The starting design was a 124-residue nanobody, modelled against a mostly helical patch of a DUF4890 domain-containing protein from Spirosoma, which it gripped mainly with CDR1 and CDR2. All structures and binding effects described here were inferred by computation, and none was observed in an experiment.

Target sequence: MGRHRGMQPYQAADPTTRAQRMTDQMAKQLSLDEATSKKVYDLTLARAQKVDAIQKGTDDNKAKNQALKANADEFKSKLKGILTPDQFTKFESMRGRMGRGRGNSGPDGDKDSKDQK

Starting nanobody, numbered straight along the chain rather than by an antibody scheme: QVQLQESGGGLVQAGGSLRLSCTVSGRVSVSSVLGWFRQAAGKGREFVAAMQWIIEKTYHTDSVKGRFTISKDSAKNTMYLQMNSLKPEDTAVYYCAHTRDSGSPGNPASFDNWGQGTQVTVSS

Backbone model:
């Protein structure tokens, strides 16, 4: 049993932890082999680090949202080159279903979902 | 789930070298950490070295840094511990172990799967 809210102040997980967690989920859901999992981890880490850099920056909210969308698009484009077509199709269907509102480790995930048309 | 088998232990003179192997079977993940621990007679298990399997980040306890090197061969699903400049104080049963908790790679309580151990004896 993990700790529930109220046991310690909320802290966003560092980008390495977020990338490990997301990569493990993808590897399980998409049945990735070791070599593919390494590539996905590197890409997911780069995305997470860039999210943190954009959020820390001094741009206004509109510029930050545009940068976050560009980062997500770049991630998806590179991921398509790493995954098989079947894996990528399954990834896309998971993102549609996983496009919930705020309430995870960062608003960028939720904004990605809400920015889809 | 993950199963581990050590080999390569034995008797060696101080100053000598040994290479331990740990064959890994079962599903590993990007969070998977493979570690080497040792247990001298009458003592608890102590951390020696660990590797995040897929990411390949490594960790060593201070007393073995520079003398021991952890590595892997992904094609053989095998982790290695190269032990150089061995001292009598390195005498112990060496275990390989696995966890998916990459936040505590030096804590034996965090490891869920253990091999049976291999004896390393370093004579004076």

In CDR1, V30 lay against the target's Q20, T23, D24 and Y41, and its backbone hydrogen-bonded to D24, as did the neighbouring S31. In CDR2, I54 rested on the target's S37 and K38, and I55 on Q20 and Y41. The target's E34 took hydrogen bonds from the binder's W53 and framework S74, and formed a salt bridge with framework K72. Each mutant was made from the best design so far, which I call the template, and was compared with it.

The first mutant was V30Y, in CDR1, replacing the valine that nestled among the target's Q20, T23, D24 and Y41. It was predicted to underperform the template and was set aside. The model could not place this mutant on the target with confidence, so there were no new contacts to read. Valine is compact and was already closely surrounded, and an aromatic ring probably needed more room than the site offered.

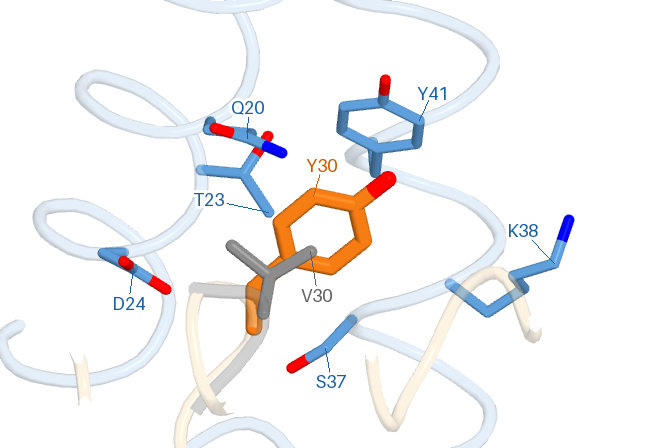
V30Y laid onto the template's pose near target Q20, T23, D24 and Y41, with the old side chain gray, the new one orange and the target's residues blue. In every panel, a dashed line is a polar contact in that particular model; the description keeps to bonds found in a majority of the models.

Next door, S31Q lengthened the CDR1 serine that hydrogen-bonded to the target's D24. Introducing it lowered the predicted affinity, and the serine stayed. Again no reliable binding mode emerged. Glutamine can donate hydrogen bonds too, but its amide sits much farther from the backbone than a serine hydroxyl, and may have been a poor fit so close to the target's helix.

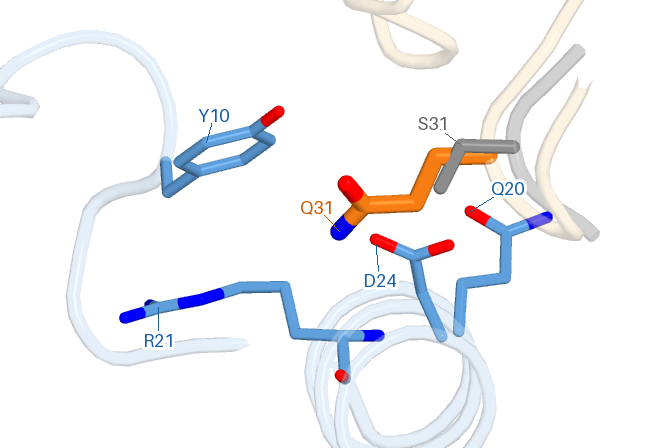
S31Q, shown with target Y10, Q20, R21 and D24.

V28L added a carbon to a CDR1 residue that only grazed the target's E34. In the model, binding improved, and this mutant became the template. The leucine itself made no persistent contact with the target, but the binder's S29 gained a hydrogen bond to D24. The benefit was therefore probably indirect, perhaps through a change in how the loop sat and presented its other residues.

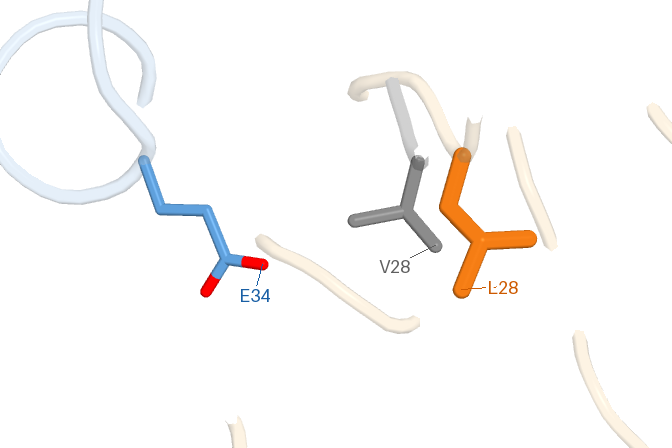
V28L, shown with target E34.

In CDR2, I55V shortened an isoleucine that, in the new template, leaned on the target's Y41. Predicted binding was on par with that of the template, which was kept. Valine still reached Y41, suggesting that the extra methyl group of isoleucine contributed little to this hydrophobic contact.

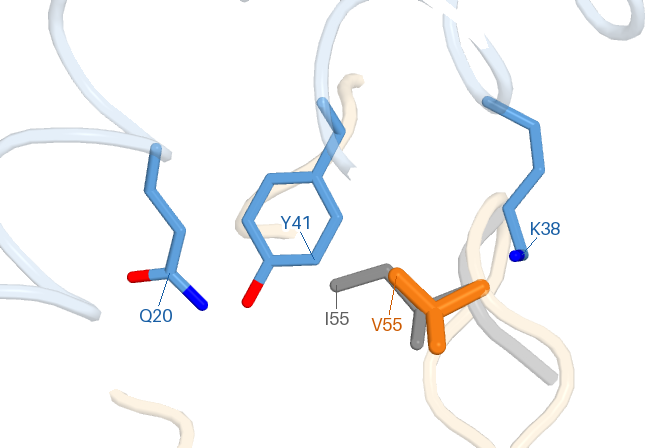
I55V, shown with target Q20, K38 and Y41.

S31G removed the side chain of the binder's serine, which at this point touched the target's Q20 as well as hydrogen-bonding to D24. Computationally, the mutant bound far less favorably than the template, and it was dropped. Its position on the target was uncertain. Glycine offers neither a hydroxyl nor a surface to pack with, and it makes a backbone more flexible, so it may have cost both the local contacts and the shape of CDR1.

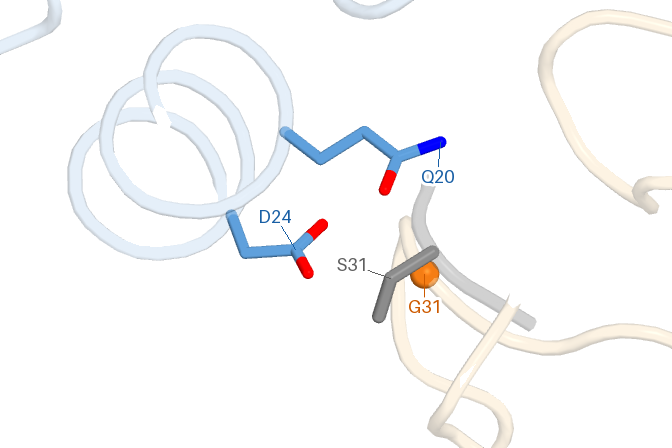
S31G laid onto the template's pose, with target Q20 and D24.

I55L kept the size of the CDR2 residue on the target's Y41 but moved its branch point one carbon outward. It was predicted to outperform the template and took its place, so the binder now carried both V28L and I55L. Leucine rested on Y41 as isoleucine had, while over in CDR1 the backbone of S31 gained a hydrogen bond to the target's D24. The different shape may have let the whole binder settle a little better against the helices.

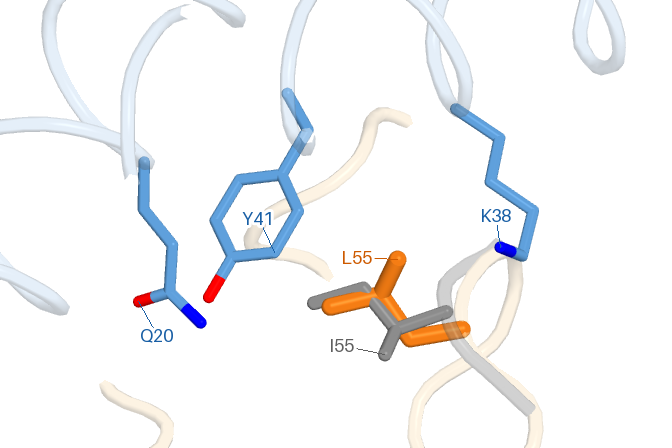
I55L, shown with target Q20, K38 and Y41.

I54R put a long, positively charged side chain in place of the CDR2 isoleucine that lay against the target's E34 and K38. This sharply reduced the predicted affinity, and isoleucine was retained. The model found no convincing placement for the mutant. Although arginine could in principle pair with E34, it would also bring its charge close to K38. The isoleucine was probably using the nonpolar stems of those side chains, a reminder that charged residues can make a surface for hydrophobic packing.

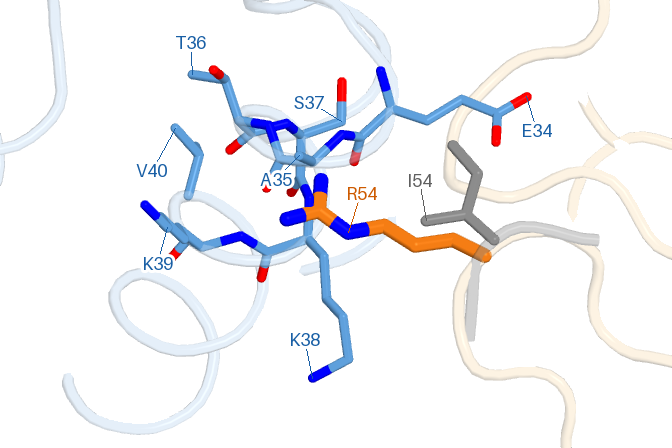
I54R laid onto the template's pose, with the target stretch from E34 to V40, including K38.

In CDR3, R100Q took the charge off an arginine that made only glancing contact with the target's D24. Modelled binding moved neither up nor down, and the template stood. Glutamine brushed D24 just as lightly, and the binder's R27 picked up a hydrogen bond to the backbone of the target's L32, without a net gain. The positive charge at position 100 seemed to be worth little in this template.

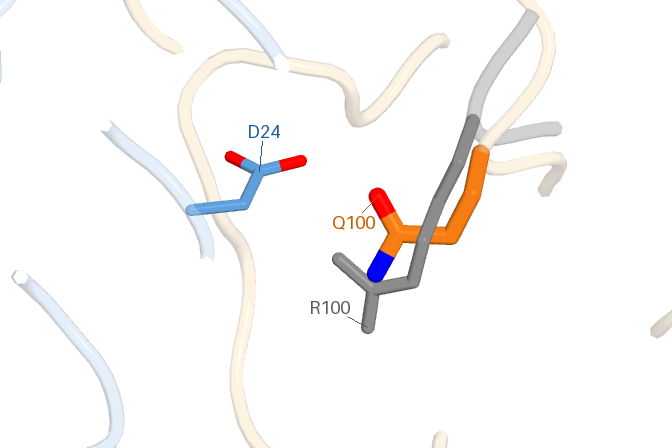
R100Q, shown with target D24.

L55P placed a proline in CDR2, where the leucine lay on the target's Y41. Predicted binding was much worse than the template's, so leucine remained. No dependable pose was obtained. Isoleucine, valine and leucine had all been accommodated here, so the likely trouble was proline's ring, which restricts the backbone and removes its amide hydrogen, and could have bent the loop away from Y41.

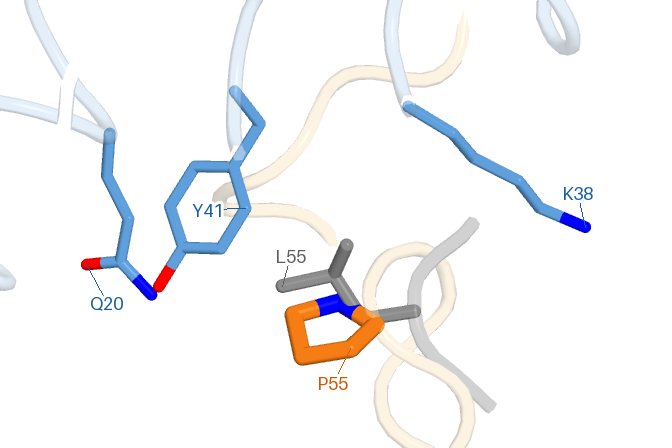
L55P, shown with target Q20, K38 and Y41.

S31D put a carboxylate on the CDR1 residue that now hydrogen-bonded to the target's D24 through both side chain and backbone. In the calculation it bound far more poorly than the template and was discarded. The model could not settle on a complex, but the chemistry suggests a reason: a hydrogen-bond donor had been replaced by a negative charge directly facing another one.

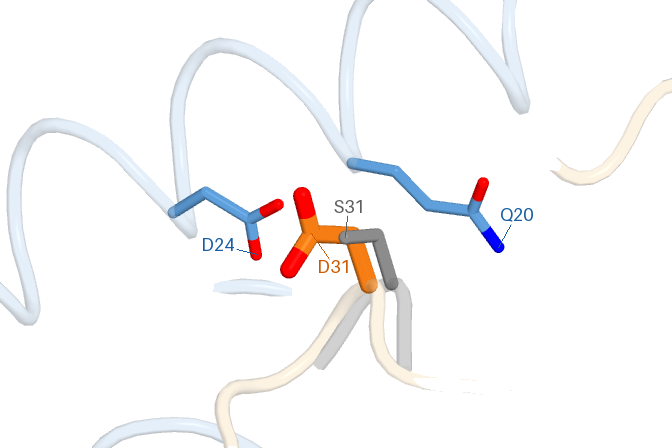
S31D laid onto the template's pose, with target Q20 and D24.

S31T added a methyl group to the same serine, the hydrogen-bonding partner of the target's D24, while keeping a hydroxyl. It was predicted to match the template and was not adopted. The contacts nonetheless shifted. Threonine gave up the bonds to D24, hydrogen-bonded to the target's Q20 instead, and packed against Q20 and Y41. The binder's S29 also gained a hydrogen bond to Q20, while S102 in CDR3 lost its own. A small hydroxyl-bearing residue could apparently serve here in more than one way, with the gains and losses roughly cancelling.

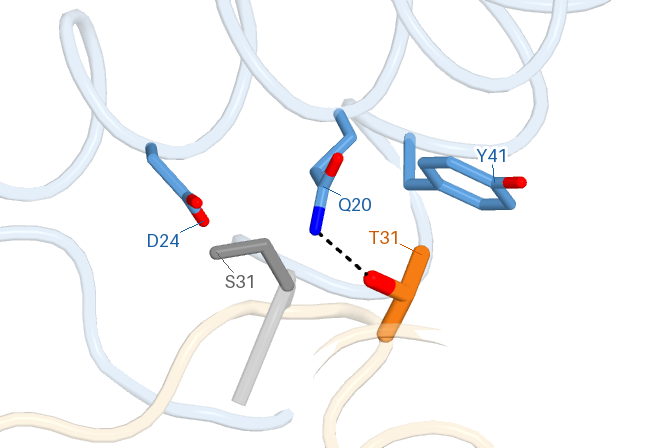
S31T, shown with target Q20, D24 and Y41.

V30R replaced the CDR1 valine that sat against the target's Q20, T23 and Y41 and bonded to D24 through its backbone. The mutation caused a large drop in predicted affinity and was not kept. As with tyrosine, the mutant could not be positioned with any certainty. Both replacements were much larger than valine, which points to a tight space, and arginine would also have had to bury a charge there.

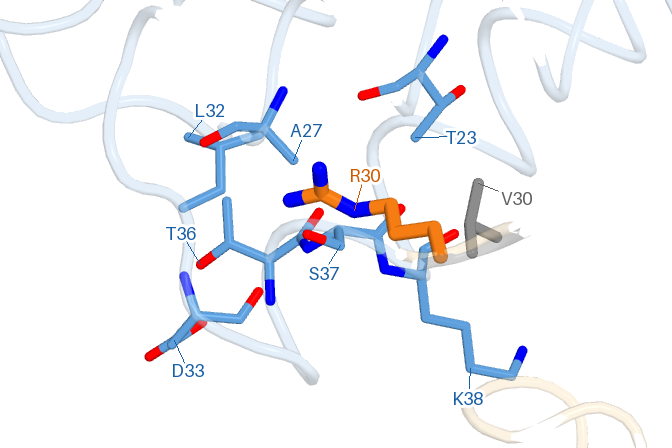
V30R laid onto the template's pose, with target residues including T23, A27, L32 and S37.

R27G stripped the side chain from a CDR1 arginine that just reached the target's L32. According to the model, binding weakened, and the arginine stayed. Glycine made no lasting contact with the target. The loss of so light a touch hardly explains the result, and added flexibility in the loop may have contributed.

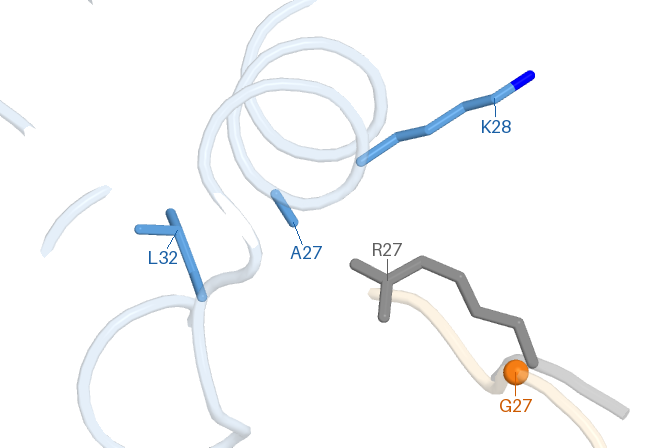
R27G, shown with target A27, K28 and L32.

R100K kept the positive charge but changed the group carrying it, at the CDR3 position that skimmed the target's D24. Predicted binding was level with the template's, and nothing was carried forward. Lysine held no steady contact with the target, and the binder's S102 lost its hydrogen bond to Q20. Together with the glutamine mutant, this suggested that neither contact was bearing much load.

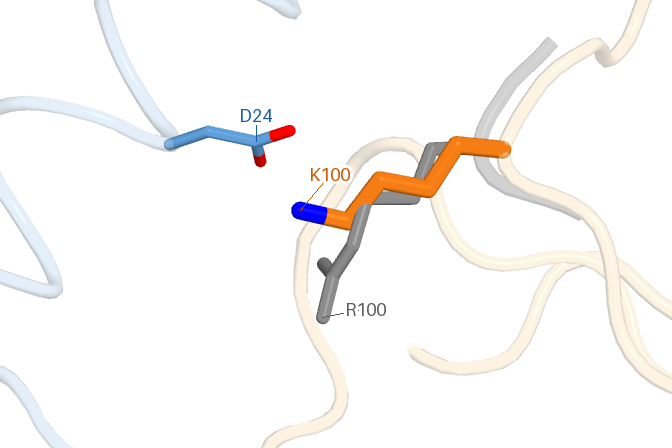
R100K, shown with target D24.

S31A removed just the hydroxyl from the CDR1 serine whose side chain and backbone both bonded to the target's D24. Computationally, it bound less well than the template and was set aside. Alanine touched the target's Q20, but the hydrogen bonds to D24 were gone and, unlike threonine, it made none in their place. The penalty was smaller than for glycine, which would fit a site that uses both a little bulk and a hydroxyl.

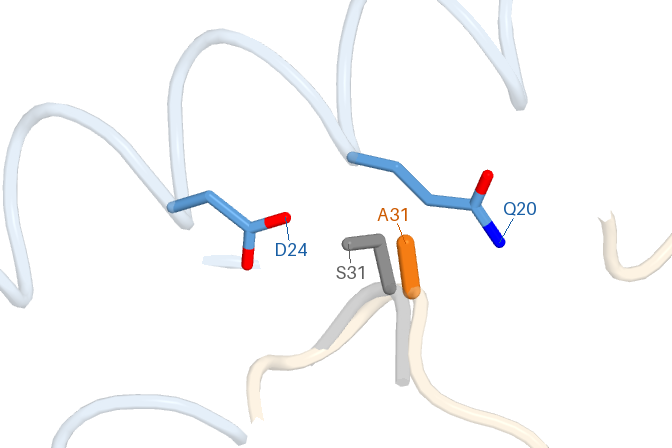
S31A, shown with target Q20 and D24.

S29R exchanged another CDR1 serine, also hydrogen-bonded to the target's D24, for arginine. It was predicted to fall short of the template, which was retained. The arginine lay against D24 but formed no salt bridge with it. A hydrogen bond had thus been traded for contact with a flexible, charged chain that apparently gave too little in return. Putting opposite charges near each other did not ensure that they paired.

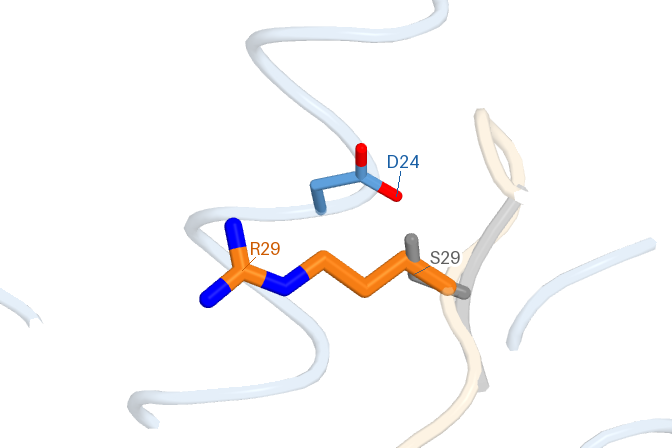
S29R beside target D24, with the template laid onto the mutant's pose.

R100E reversed the charge of the CDR3 arginine at the fringe of the target's D24. This decreased the predicted affinity, and the mutation was dropped. The glutamate ended up close to D24, where the like charges presumably repelled. Position 100 had accepted a neutral or a positive residue, so the penalty seemed to come from adding negative charge rather than from losing arginine.

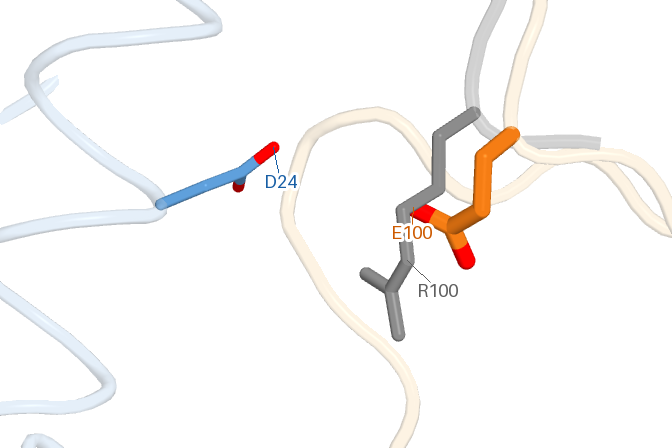
R100E, shown with target D24.

S29Y put an aromatic ring in place of the CDR1 serine that hydrogen-bonded to the target's D24. Modelled binding rose by a large margin, and this mutant became the template. The tyrosine gave up that hydrogen bond but lay across the target's D24, A27 and K28. Elsewhere, the binder's R27 gained a hydrogen bond to the backbone of the target's L32, and R100 formed a salt bridge with D24. Since arginine at position 29 had done worse, size alone was not the explanation. A flat, rigid ring probably suited the surface made by the alanine and the stems of its neighbours, and may have steadied the surrounding contacts.

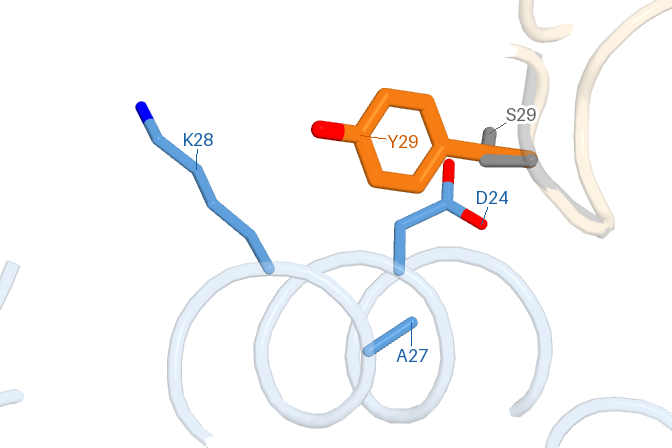
S29Y, shown with target D24, A27 and K28.

That mutant was the best design overall. It carried V28L, S29Y and I55L, was predicted to bind far better than the starting nanobody, and had a confidently modelled interface.

Final sequence: QVQLQESGGGLVQAGGSLRLSCTVSGRLYVSSVLGWFRQAAGKGREFVAAMQWILEKTYHTDSVKGRFTISKDSAKNTMYLQMNSLKPEDTAVYYCAHTRDSGSPGNPASFDNWGQGTQVTVSS

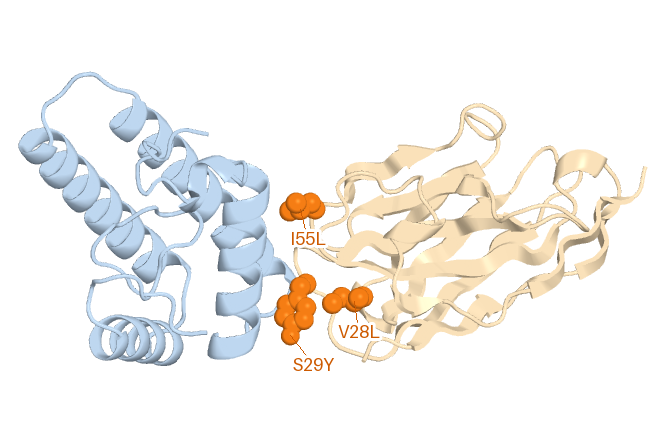
The whole final complex, with the target pale blue, the binder pale orange and the side chains that differ from the start as orange spheres.

Taken together, the predictions favored a binder that surrounded the target's D24 with hydrogen-bond donors and packed closely on the helical surface around it. CDR1 carried much of this. It did best with tyrosine at position 29, lying on the target's D24, A27 and K28; compact valine at 30, among Q20, T23, S37 and Y41; and a small hydroxyl-bearing residue, serine or threonine, at 31. Leucine was preferred to valine at 28, probably indirectly, and arginine to glycine at 27, from where it finally reached the backbone of the target's A27 and L32.

In CDR2 the predictions favored aliphatic side chains, with isoleucine at 54 against the target's E34 and K38, and leucine at 55 on Y41. The binder's W53 and S74 hydrogen-bonded to E34 in both the first and final designs, but were never varied. In CDR3, arginine, lysine and glutamine were equivalent at position 100 when tested, although that was before R100 formed its salt bridge.

The changes to avoid, by these predictions, were bulky residues at 30, arginine at 29 or 54, proline at 55, glycine at 27, and glycine, alanine or glutamine at 31. Negative charge near the target's D24 was disfavored at both 31 and 100. The binder's D101 still sat close to that aspartate in the final design, and whether replacing it would help remained untested.